Engineer: The target, a DUF2442 domain-containing protein from Gammaproteobacteria, has a lone tryptophan in an acidic loop at the binding site. The binder is a nanobody.

Target sequence: MKLQAFEHKKQYVFVLEFEDHSRVEADLSSLLADYVEPSAIKTAQIDPDWGCLMFKDGMVDIEPKTLYKFAMKNQ

Starting nanobody: QVQLQESGGGVVGPGGSLRLACAFSGRKISHYNMAWFRQTPGEERDFVAAISRKRSYTSYGDFVEGRFTITRDNAKNTVNLQMNFLKPEDTADYYCAAFRFTVGEPVKFYWGQGTQVTVSS

Computed backbone of the complex, before any changes:
Amino acid sequence: MKLQAFEHKKQYVFVLEFEDHSRVEADLSSLLADYVEPSAIKTAQIDPDWGCLMFKDGMVDIEPKTLYKFAMKNQ
Amino acid sequence: QVQLQESGGGVVGPGGSLRLACAFSGRKISHYNMAWFRQTPGEERDFVAAISRKRSYTSYGDFVEGRFTITRDNAKNTVNLQMNFLKPEDTADYYCAAFRFTVGEPVKFYWGQGTQVTVSS
């Protein structure tokens, strides 16, 4: 389930849109805080090859399936 | 099989320069973040520099103090470390590494065999 778009709200809170057109606001801090410091959150982008959320220009990534499962569980 | 081979080490005087190279093979280097570490006898490996797989994000150990530059050429499957203004304390074995930080997965590092850098008067 690929990520199609996102909107960063604040801190680790994102609105995520997946290829099935689901749209979810999720706090990603439990996934990201150990990998992405607060100052690097603005580096969020979608990797066009995998459809994953990534940070620091690919230094850190989240598999799309992992992100989808987390977002749906924590609605 | 991922394989890494370093080259370019040697002996240089204080204030001198060396350029290390790392040849990556077995897979596409563009799928990996790349790093350099260094090690002196009896110590743990120390972080020197890292570069993201898309090339635009770099990080350096504090002791580098702007003297080293990591670059990568994904078409040639190589990573380089340009080292300037070398000091005796930069003497170490330098290791190239490849890795991915995927959230929820164990981090795995692939290591080269190392190349010796000696800075002596």
């Amino acid at each position: 389930m690929k990520l199609q778009a996102f909107e960063h709200k604040k801190q680790y809170v994102f609105v995520l849109e997946f290829e099935d057109h689901s749209r979810v606001e999720a706090d990603l801090s439990s996934l990201l805080a150990d990998y992405v410091e607060p100052s690097a959150i603005k580096t969020a982008q979608i990797d066009p090859d995998w459809g994953c959320l990534m940070f620091k220009d690919g230094m850190v990534d989240i598999e799309p399936k992992t992100l989808y499962k987390f977002a749906m569980k924590n609605q | 099989q991922v394989q890494l081979q370093e080259s370019g080490g040697g002996v240089v005087g204080p204030g001198g320069s060396l350029r290390l190279a790392c040849a990556f093979s077995g897979r596409k280097i563009s799928h990996y973040n790349m790093a350099w570490f260094r090690q002196t006898p009896g110590e743990e490996r120390d972080f020197v520099a890292a570069i993201s797989r898309k090339r635009s994000y770099t990080s350096y150990g504090d002791f580098v103090e702007g003297r080293f530059t990591i670059t990568r050429d994904n078409a040639k499957n190589t990573v380089n470390l340009q080292m300037n203004f070398l000091k005796p304390e930069d003497t170490a074995d330098y290791y190239c590494a490849a890795f991915r930080f995927t959230v929820g997965e164990p981090v795995k590092f692939y290591w080269g065999q190392g190349t010796q850098v000696t800075v002596s008067s």

How do they meet?

Analyst: Numbering each chain sequentially, the binder's CDR2 loop gathers around target Asp57. CDR3 pairs its backbone with target Asp61 and reaches Trp50 and a hydrophobic patch of Leu31, Tyr35 and Ile62. All structures and shifts in binding here are computed, with no measurement to confirm them.

Engineer: Each step builds on the running best. How does arginine 100 to isoleucine, in CDR3, rate for binding?

Analyst: Beneficial, by prediction, and it becomes the running best. Isoleucine stays against target Trp50 but gives up salt bridges to Asp61 and Glu63. Binder Arg53 takes over the Asp61 bridge and binder Phe101 reaches target Tyr35, which may compensate.

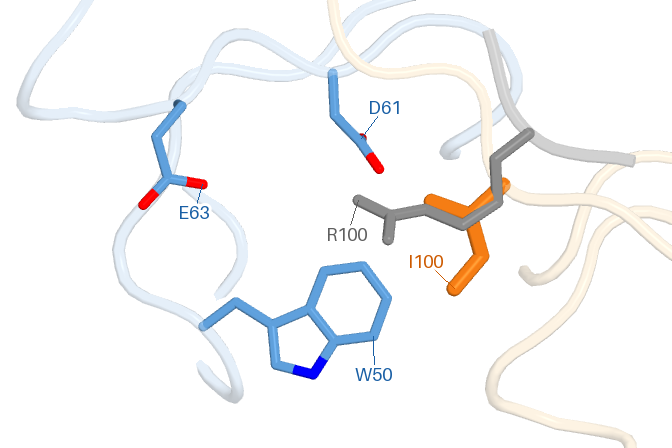
Arginine 100 to isoleucine, with the old side chain gray, the new one orange, and target Trp50, Asp61 and Glu63 blue. These views use one predicted model apiece and draw its polar contacts as dashes; the text goes by what most predictions agree on, which may be fewer bonds.

Engineer: Does lysine 54 to glutamate, in CDR2, strengthen or weaken the complex?

Analyst: It greatly weakens the predicted complex and is dropped. Lysine forms a salt bridge with target Asp49 and touches Met54. Glutamate loses both and puts negative charge near target Asp47, so repulsion is plausible in this arrangement of the loop.

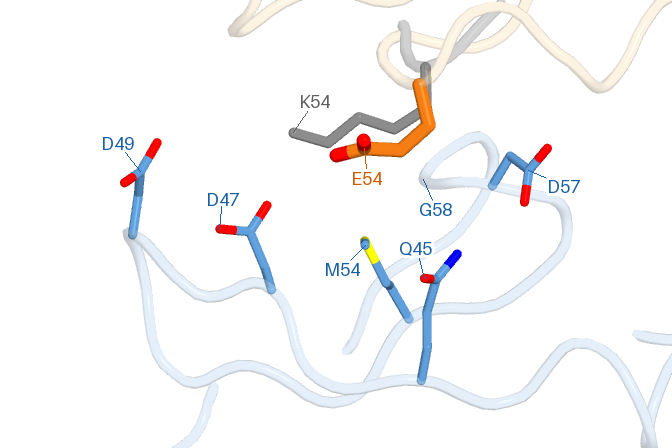
Lysine 54 to glutamate, with target Asp47, Asp49, Met54 and Asp57.

Engineer: Is histidine 31 to asparagine, in CDR1, together with lysine 54 to glutamate, neutral for binding?

Analyst: No, the pair is predicted to be very detrimental. In the running best, binder His31 rests on target Trp50. The variant cannot be placed reliably, so its contacts are unknown, and the glutamate alone could account for the loss.

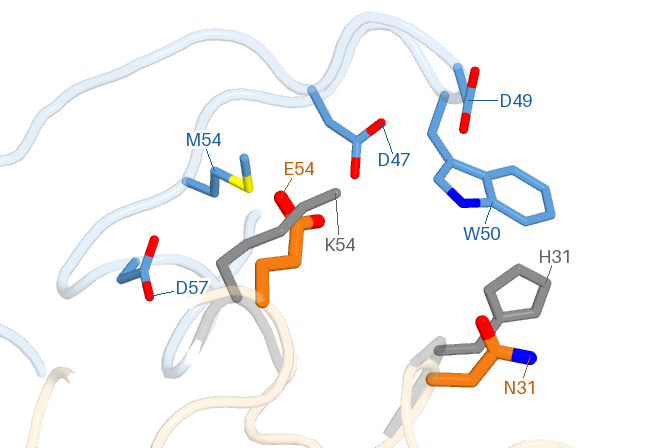
Histidine 31 to asparagine and lysine 54 to glutamate, with target Asp49, Trp50 and Asp57.

Engineer: Do serine 52 to tyrosine and lysine 54 to phenylalanine make a stronger binder?

Analyst: No, a far weaker one is predicted, with no dependable binding geometry. Binder Ser52 sits against target Asp57 and Met59, where a ring may not fit, and phenylalanine cannot replace lysine's salt bridge. Either CDR2 change could be responsible.

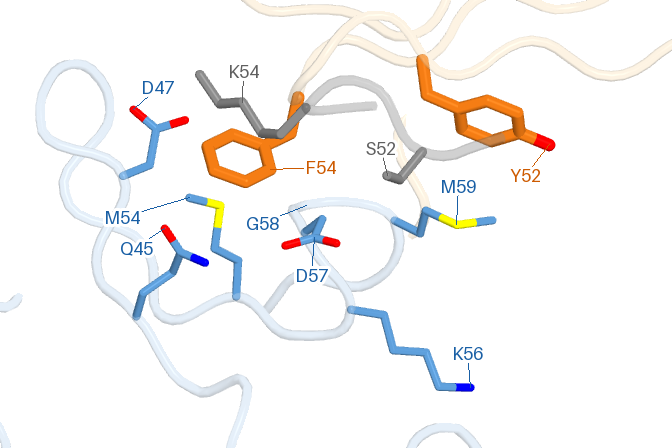
Serine 52 to tyrosine and lysine 54 to phenylalanine, with target Met54, Asp57 and Met59.

Engineer: Rate serine 56 to leucine, also in CDR2.

Analyst: Harmful to predicted binding. Serine hydrogen-bonds to target Asp57 through both backbone and side chain, while leucine keeps only the backbone bond and rests against it. Binder His31 also leaves target Trp50, and binder Lys54 leaves target Met54, so the cost may extend beyond the missing hydroxyl.

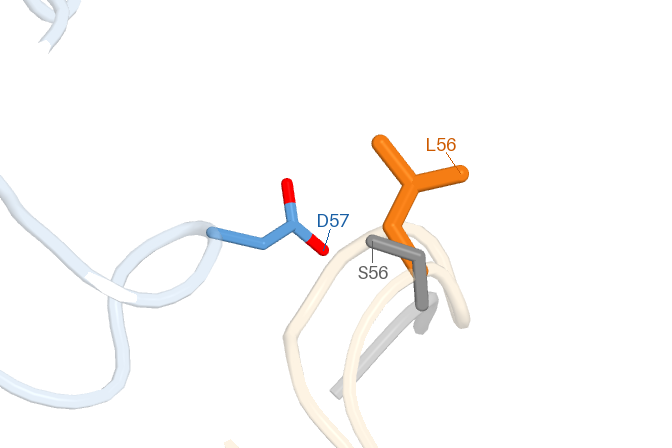
Serine 56 to leucine, with target Asp57.

Engineer: Do serine 56 to asparagine, tyrosine 57 to lysine and phenylalanine 101 to methionine strengthen or weaken the complex?

Analyst: They weaken it in the prediction. Binder Asn56 has no lasting hold on target Asp57, and position 57 shifts from target Lys56 to Asp57. Binder Met101 trades the ring's contact with target Tyr35 for packing and a backbone bond with Met59. The individual effects cannot be separated.

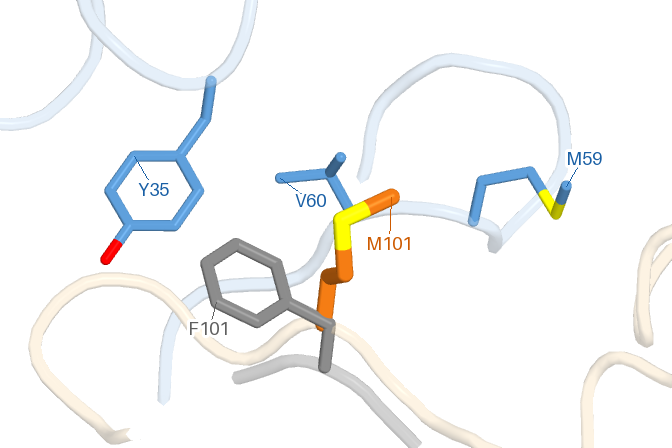
Phenylalanine 101 to methionine, with target Tyr35, Met59 and Val60.

Engineer: Is it neutral to combine arginine 53 to lysine, lysine 54 to glutamate and isoleucine 100 to arginine?

Analyst: No, predicted binding improves greatly, and all three enter the running best. Binder Arg53 bridges target Asp47 and Asp61, whereas Lys53 bridges Asp47 and Asp49, and the restored Arg100 takes Asp61 and Glu63. Binder Glu54 hydrogen-bonds to target Gln45, though it lies near the like charge of Asp57. Binder His31 and Tyr32 gain contacts with target Trp50.

Lys53 may make the previously harmful glutamate tolerable by taking over target Asp49, but the gain belongs to the set.

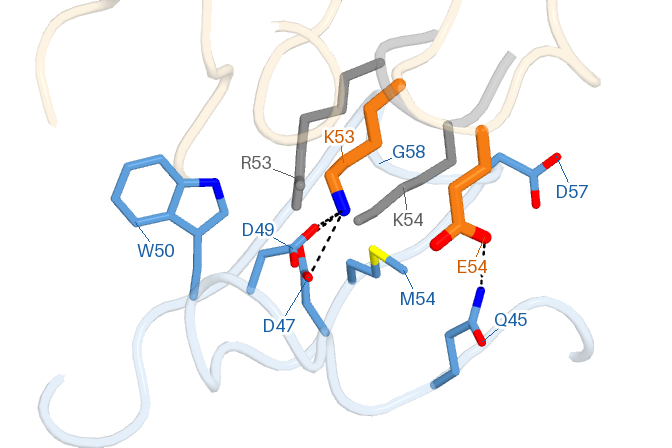
Arginine 53 to lysine and lysine 54 to glutamate, with target Gln45, Asp47, Asp49 and Asp57.

Engineer: Is a variant with serine 30 to aspartate, serine 52 to tyrosine and phenylalanine 101 to glutamine a stronger binder?

Analyst: No, it is computed to be much weaker, and its placement is uncertain. Binder Ser30 grazes target Asp49, so aspartate might be repelled. Tyrosine may again crowd position 52, and glutamine removes the ring lying on target Tyr35 and Val60.

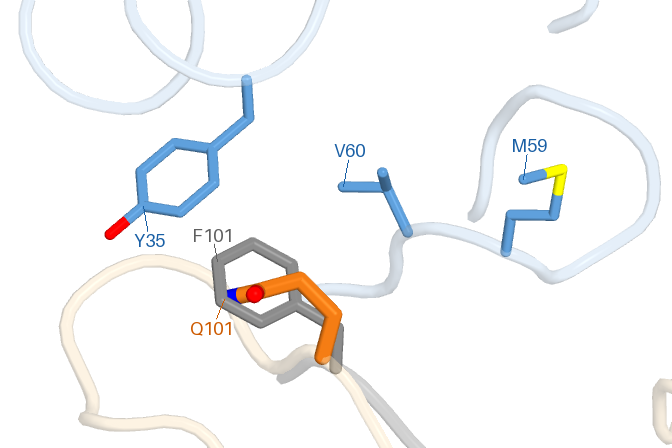
Phenylalanine 101 to glutamine, with target Tyr35, Met59 and Val60.

Engineer: How do serine 56 to leucine and phenylalanine 101 to asparagine rate together?

Analyst: Beneficial, the prediction says, and both are carried forward. Binder Asn101 releases target Val60 but keeps Tyr35 and the backbone pairing with Asp61. Binder Leu56 loses serine's side-chain bond to target Asp57, while binder Ser52 and Arg55 gain hydrogen bonds to it. Leucine alone hurts an earlier design, so its effect may depend on the asparagine or the altered CDR2.

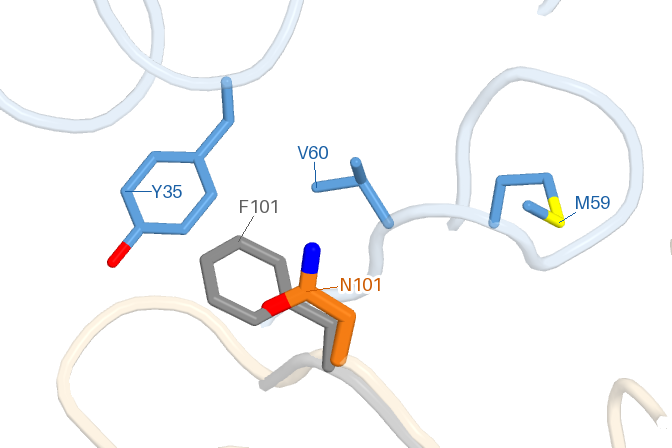
Phenylalanine 101 to asparagine, with target Tyr35, Met59 and Val60.

Engineer: Do tyrosine 32 to leucine and arginine 100 to phenylalanine strengthen or weaken the complex?

Analyst: They sharply weaken the modelled complex. Binder positions 31 and 32 both lose target Trp50. Binder Phe100 still touches that tryptophan but cannot form salt bridges with Asp61 and Glu63. Since isoleucine does well without those bridges earlier, the loss of CDR1 packing may matter here.

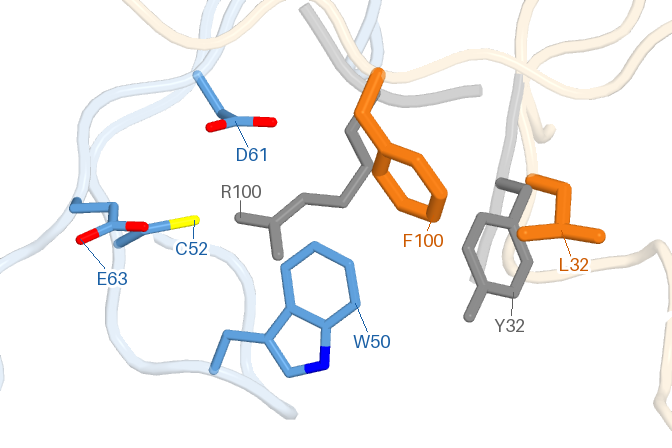
Tyrosine 32 to leucine and arginine 100 to phenylalanine, with target Trp50, Asp61 and Glu63.

Engineer: Is serine 52 to glycine a neutral change?

Analyst: No, it is expected to be highly detrimental. Serine hydrogen-bonds to target Asp57 and nestles against Met59, while glycine only brushes them. Given the tyrosine variants too, this position seems to need a small side chain that still fills the space.

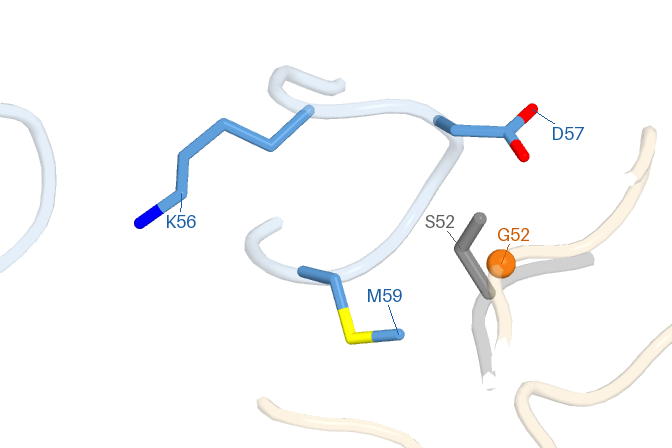
Serine 52 to glycine, with target Lys56, Asp57 and Met59.

Engineer: Do lysine 53 to aspartate and glutamate 54 to arginine give a stronger binder?

Analyst: No, predicted binding is far weaker. Binder Asp53 loses the bridges to target Asp47 and Asp49, and Arg54 picks up neither. Binder Tyr32 also leaves target Trp50. Net charge is unchanged, which suggests that where the positive charge sits is important.

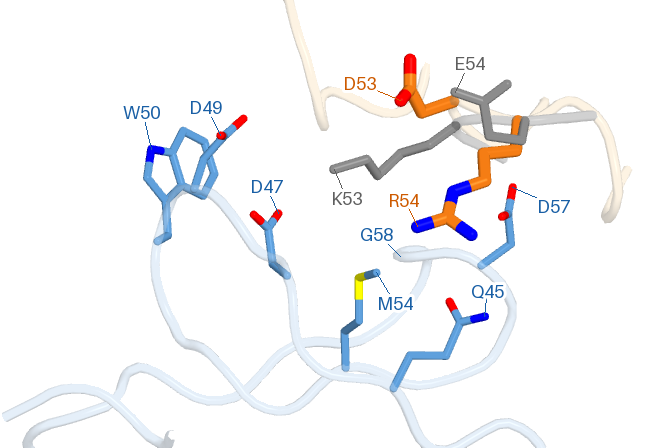
Lysine 53 to aspartate and glutamate 54 to arginine, with target Asp47, Asp49 and Asp57.

Engineer: Rate valine 103 to leucine, in CDR3.

Analyst: Harmful, as computed. The backbone pairing with target Asp61 survives, as does packing against Tyr35 and Ile62, but leucine touches Val60 in place of Leu31. The shorter, beta-branched valine probably fits this hydrophobic patch better.

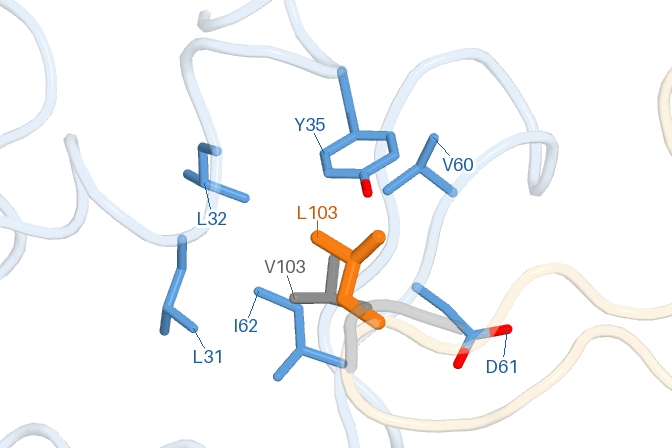
Valine 103 to leucine, with target Leu31, Tyr35, Val60 and Ile62.

Engineer: Do arginine 27 to lysine and glutamate 54 to arginine strengthen or weaken the complex?

Analyst: Neither, by prediction, so the running best stands. In CDR1, position 27 loses only a glancing contact with target Trp50. Binder Arg54 keeps the backbone bond to target Asp57 and adds a salt bridge to Asp49, perhaps worth little because binder Lys53 already engages it.

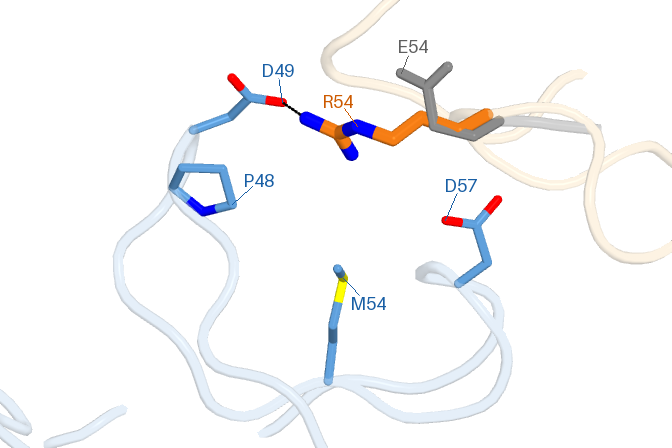
Glutamate 54 to arginine, with target Asp49, Met54 and Asp57.

Engineer: Is lysine 53 to serine with valine 103 to methionine neutral?

Analyst: No, the predicted loss is large, and no trustworthy arrangement emerges. Serine lacks the charge that pairs with target Asp47 and Asp49, and methionine may be too long for valine's patch. Both could contribute.

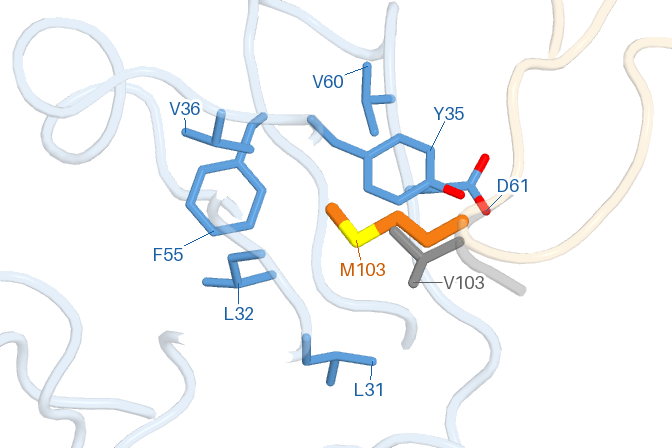
Valine 103 to methionine, with target Leu31, Tyr35 and Val60.

Engineer: Is the asparagine 101 to leucine variant a stronger binder?

Analyst: No, it is modelled as much weaker. Leucine retains target Tyr35 and the backbone bond with Asp61, and even adds contact with Val60. The contacts do not explain this loss.

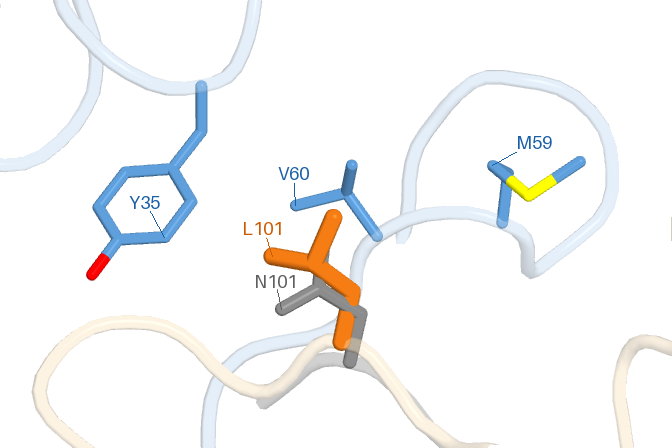
Asparagine 101 to leucine, with target Tyr35, Met59 and Val60.

Engineer: How does tyrosine 57 to glutamine rate?

Analyst: Harmful, according to the prediction. The binder's tyrosine lies across target Lys56 and Asp57, whereas glutamine reaches only Lys56. A broad ring probably covers this loop better than a flexible amide.

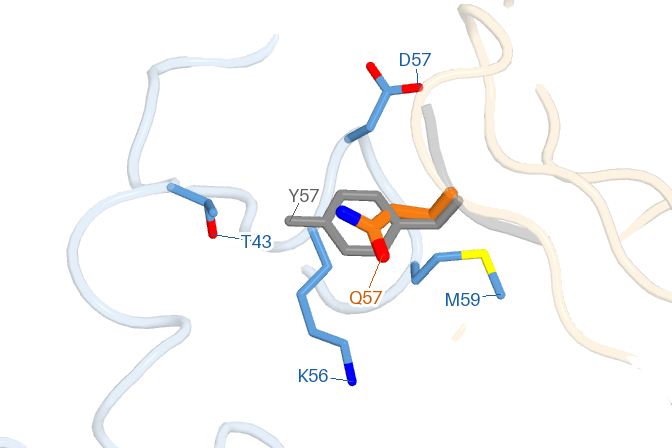
Tyrosine 57 to glutamine, with target Lys56, Asp57 and Met59.

Engineer: Does leucine 56 to tyrosine strengthen or weaken the complex?

Analyst: Neither, as modelled, so leucine stays. Both residues lean on target Asp57 and hydrogen-bond to it through the backbone, which suggests room for different bulky side chains.

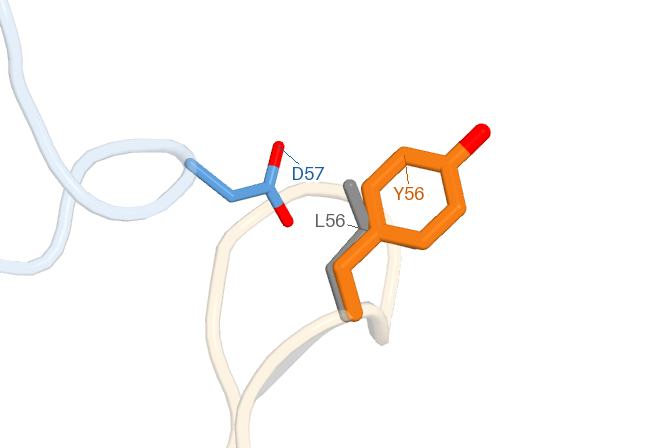
Leucine 56 to tyrosine, with target Asp57.

Engineer: Which design is best overall?

Analyst: The one with arginine 53 to lysine, lysine 54 to glutamate, serine 56 to leucine and phenylalanine 101 to asparagine, and with arginine back at 100. It is predicted to bind far better than the start, and its interface is modelled with confidence.

Its sequence: QVQLQESGGGVVGPGGSLRLACAFSGRKISHYNMAWFRQTPGEERDFVAAISKERLYTSYGDFVEGRFTITRDNAKNTVNLQMNFLKPEDTADYYCAAFRNTVGEPVKFYWGQGTQVTVSS

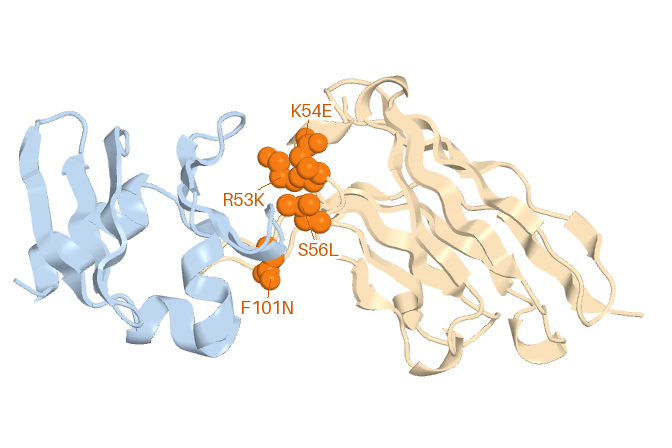
The whole final complex, with the target pale blue, the binder pale orange and side chains that differ from the start as orange spheres.

Engineer: What does this target want from a binder?

Analyst: The predictions favor well-placed positive charge, with binder Lys53 between target Asp47 and Asp49. Alongside it, binder Arg100 serves target Asp61 and Glu63, although isoleucine is preferred there in the starting design. They also favor binder His31 and Tyr32 against target Trp50.

Around target Asp57, they favor CDR2 backbone hydrogen bonds, a small polar serine at binder position 52 and an aromatic ring at 57. Binder positions 54 and 56 accept more variety, depending on their neighbors. In CDR3, they favor backbone pairing with target Asp61, asparagine over leucine at 101, and a compact valine at 103 for the hydrophobic patch.

They argue against glycine at binder position 52 and longer side chains at 103. On the evidence of combined changes, they also discourage tyrosine at 52, removing the positive charge at 53, and giving up CDR1's hold on target Trp50.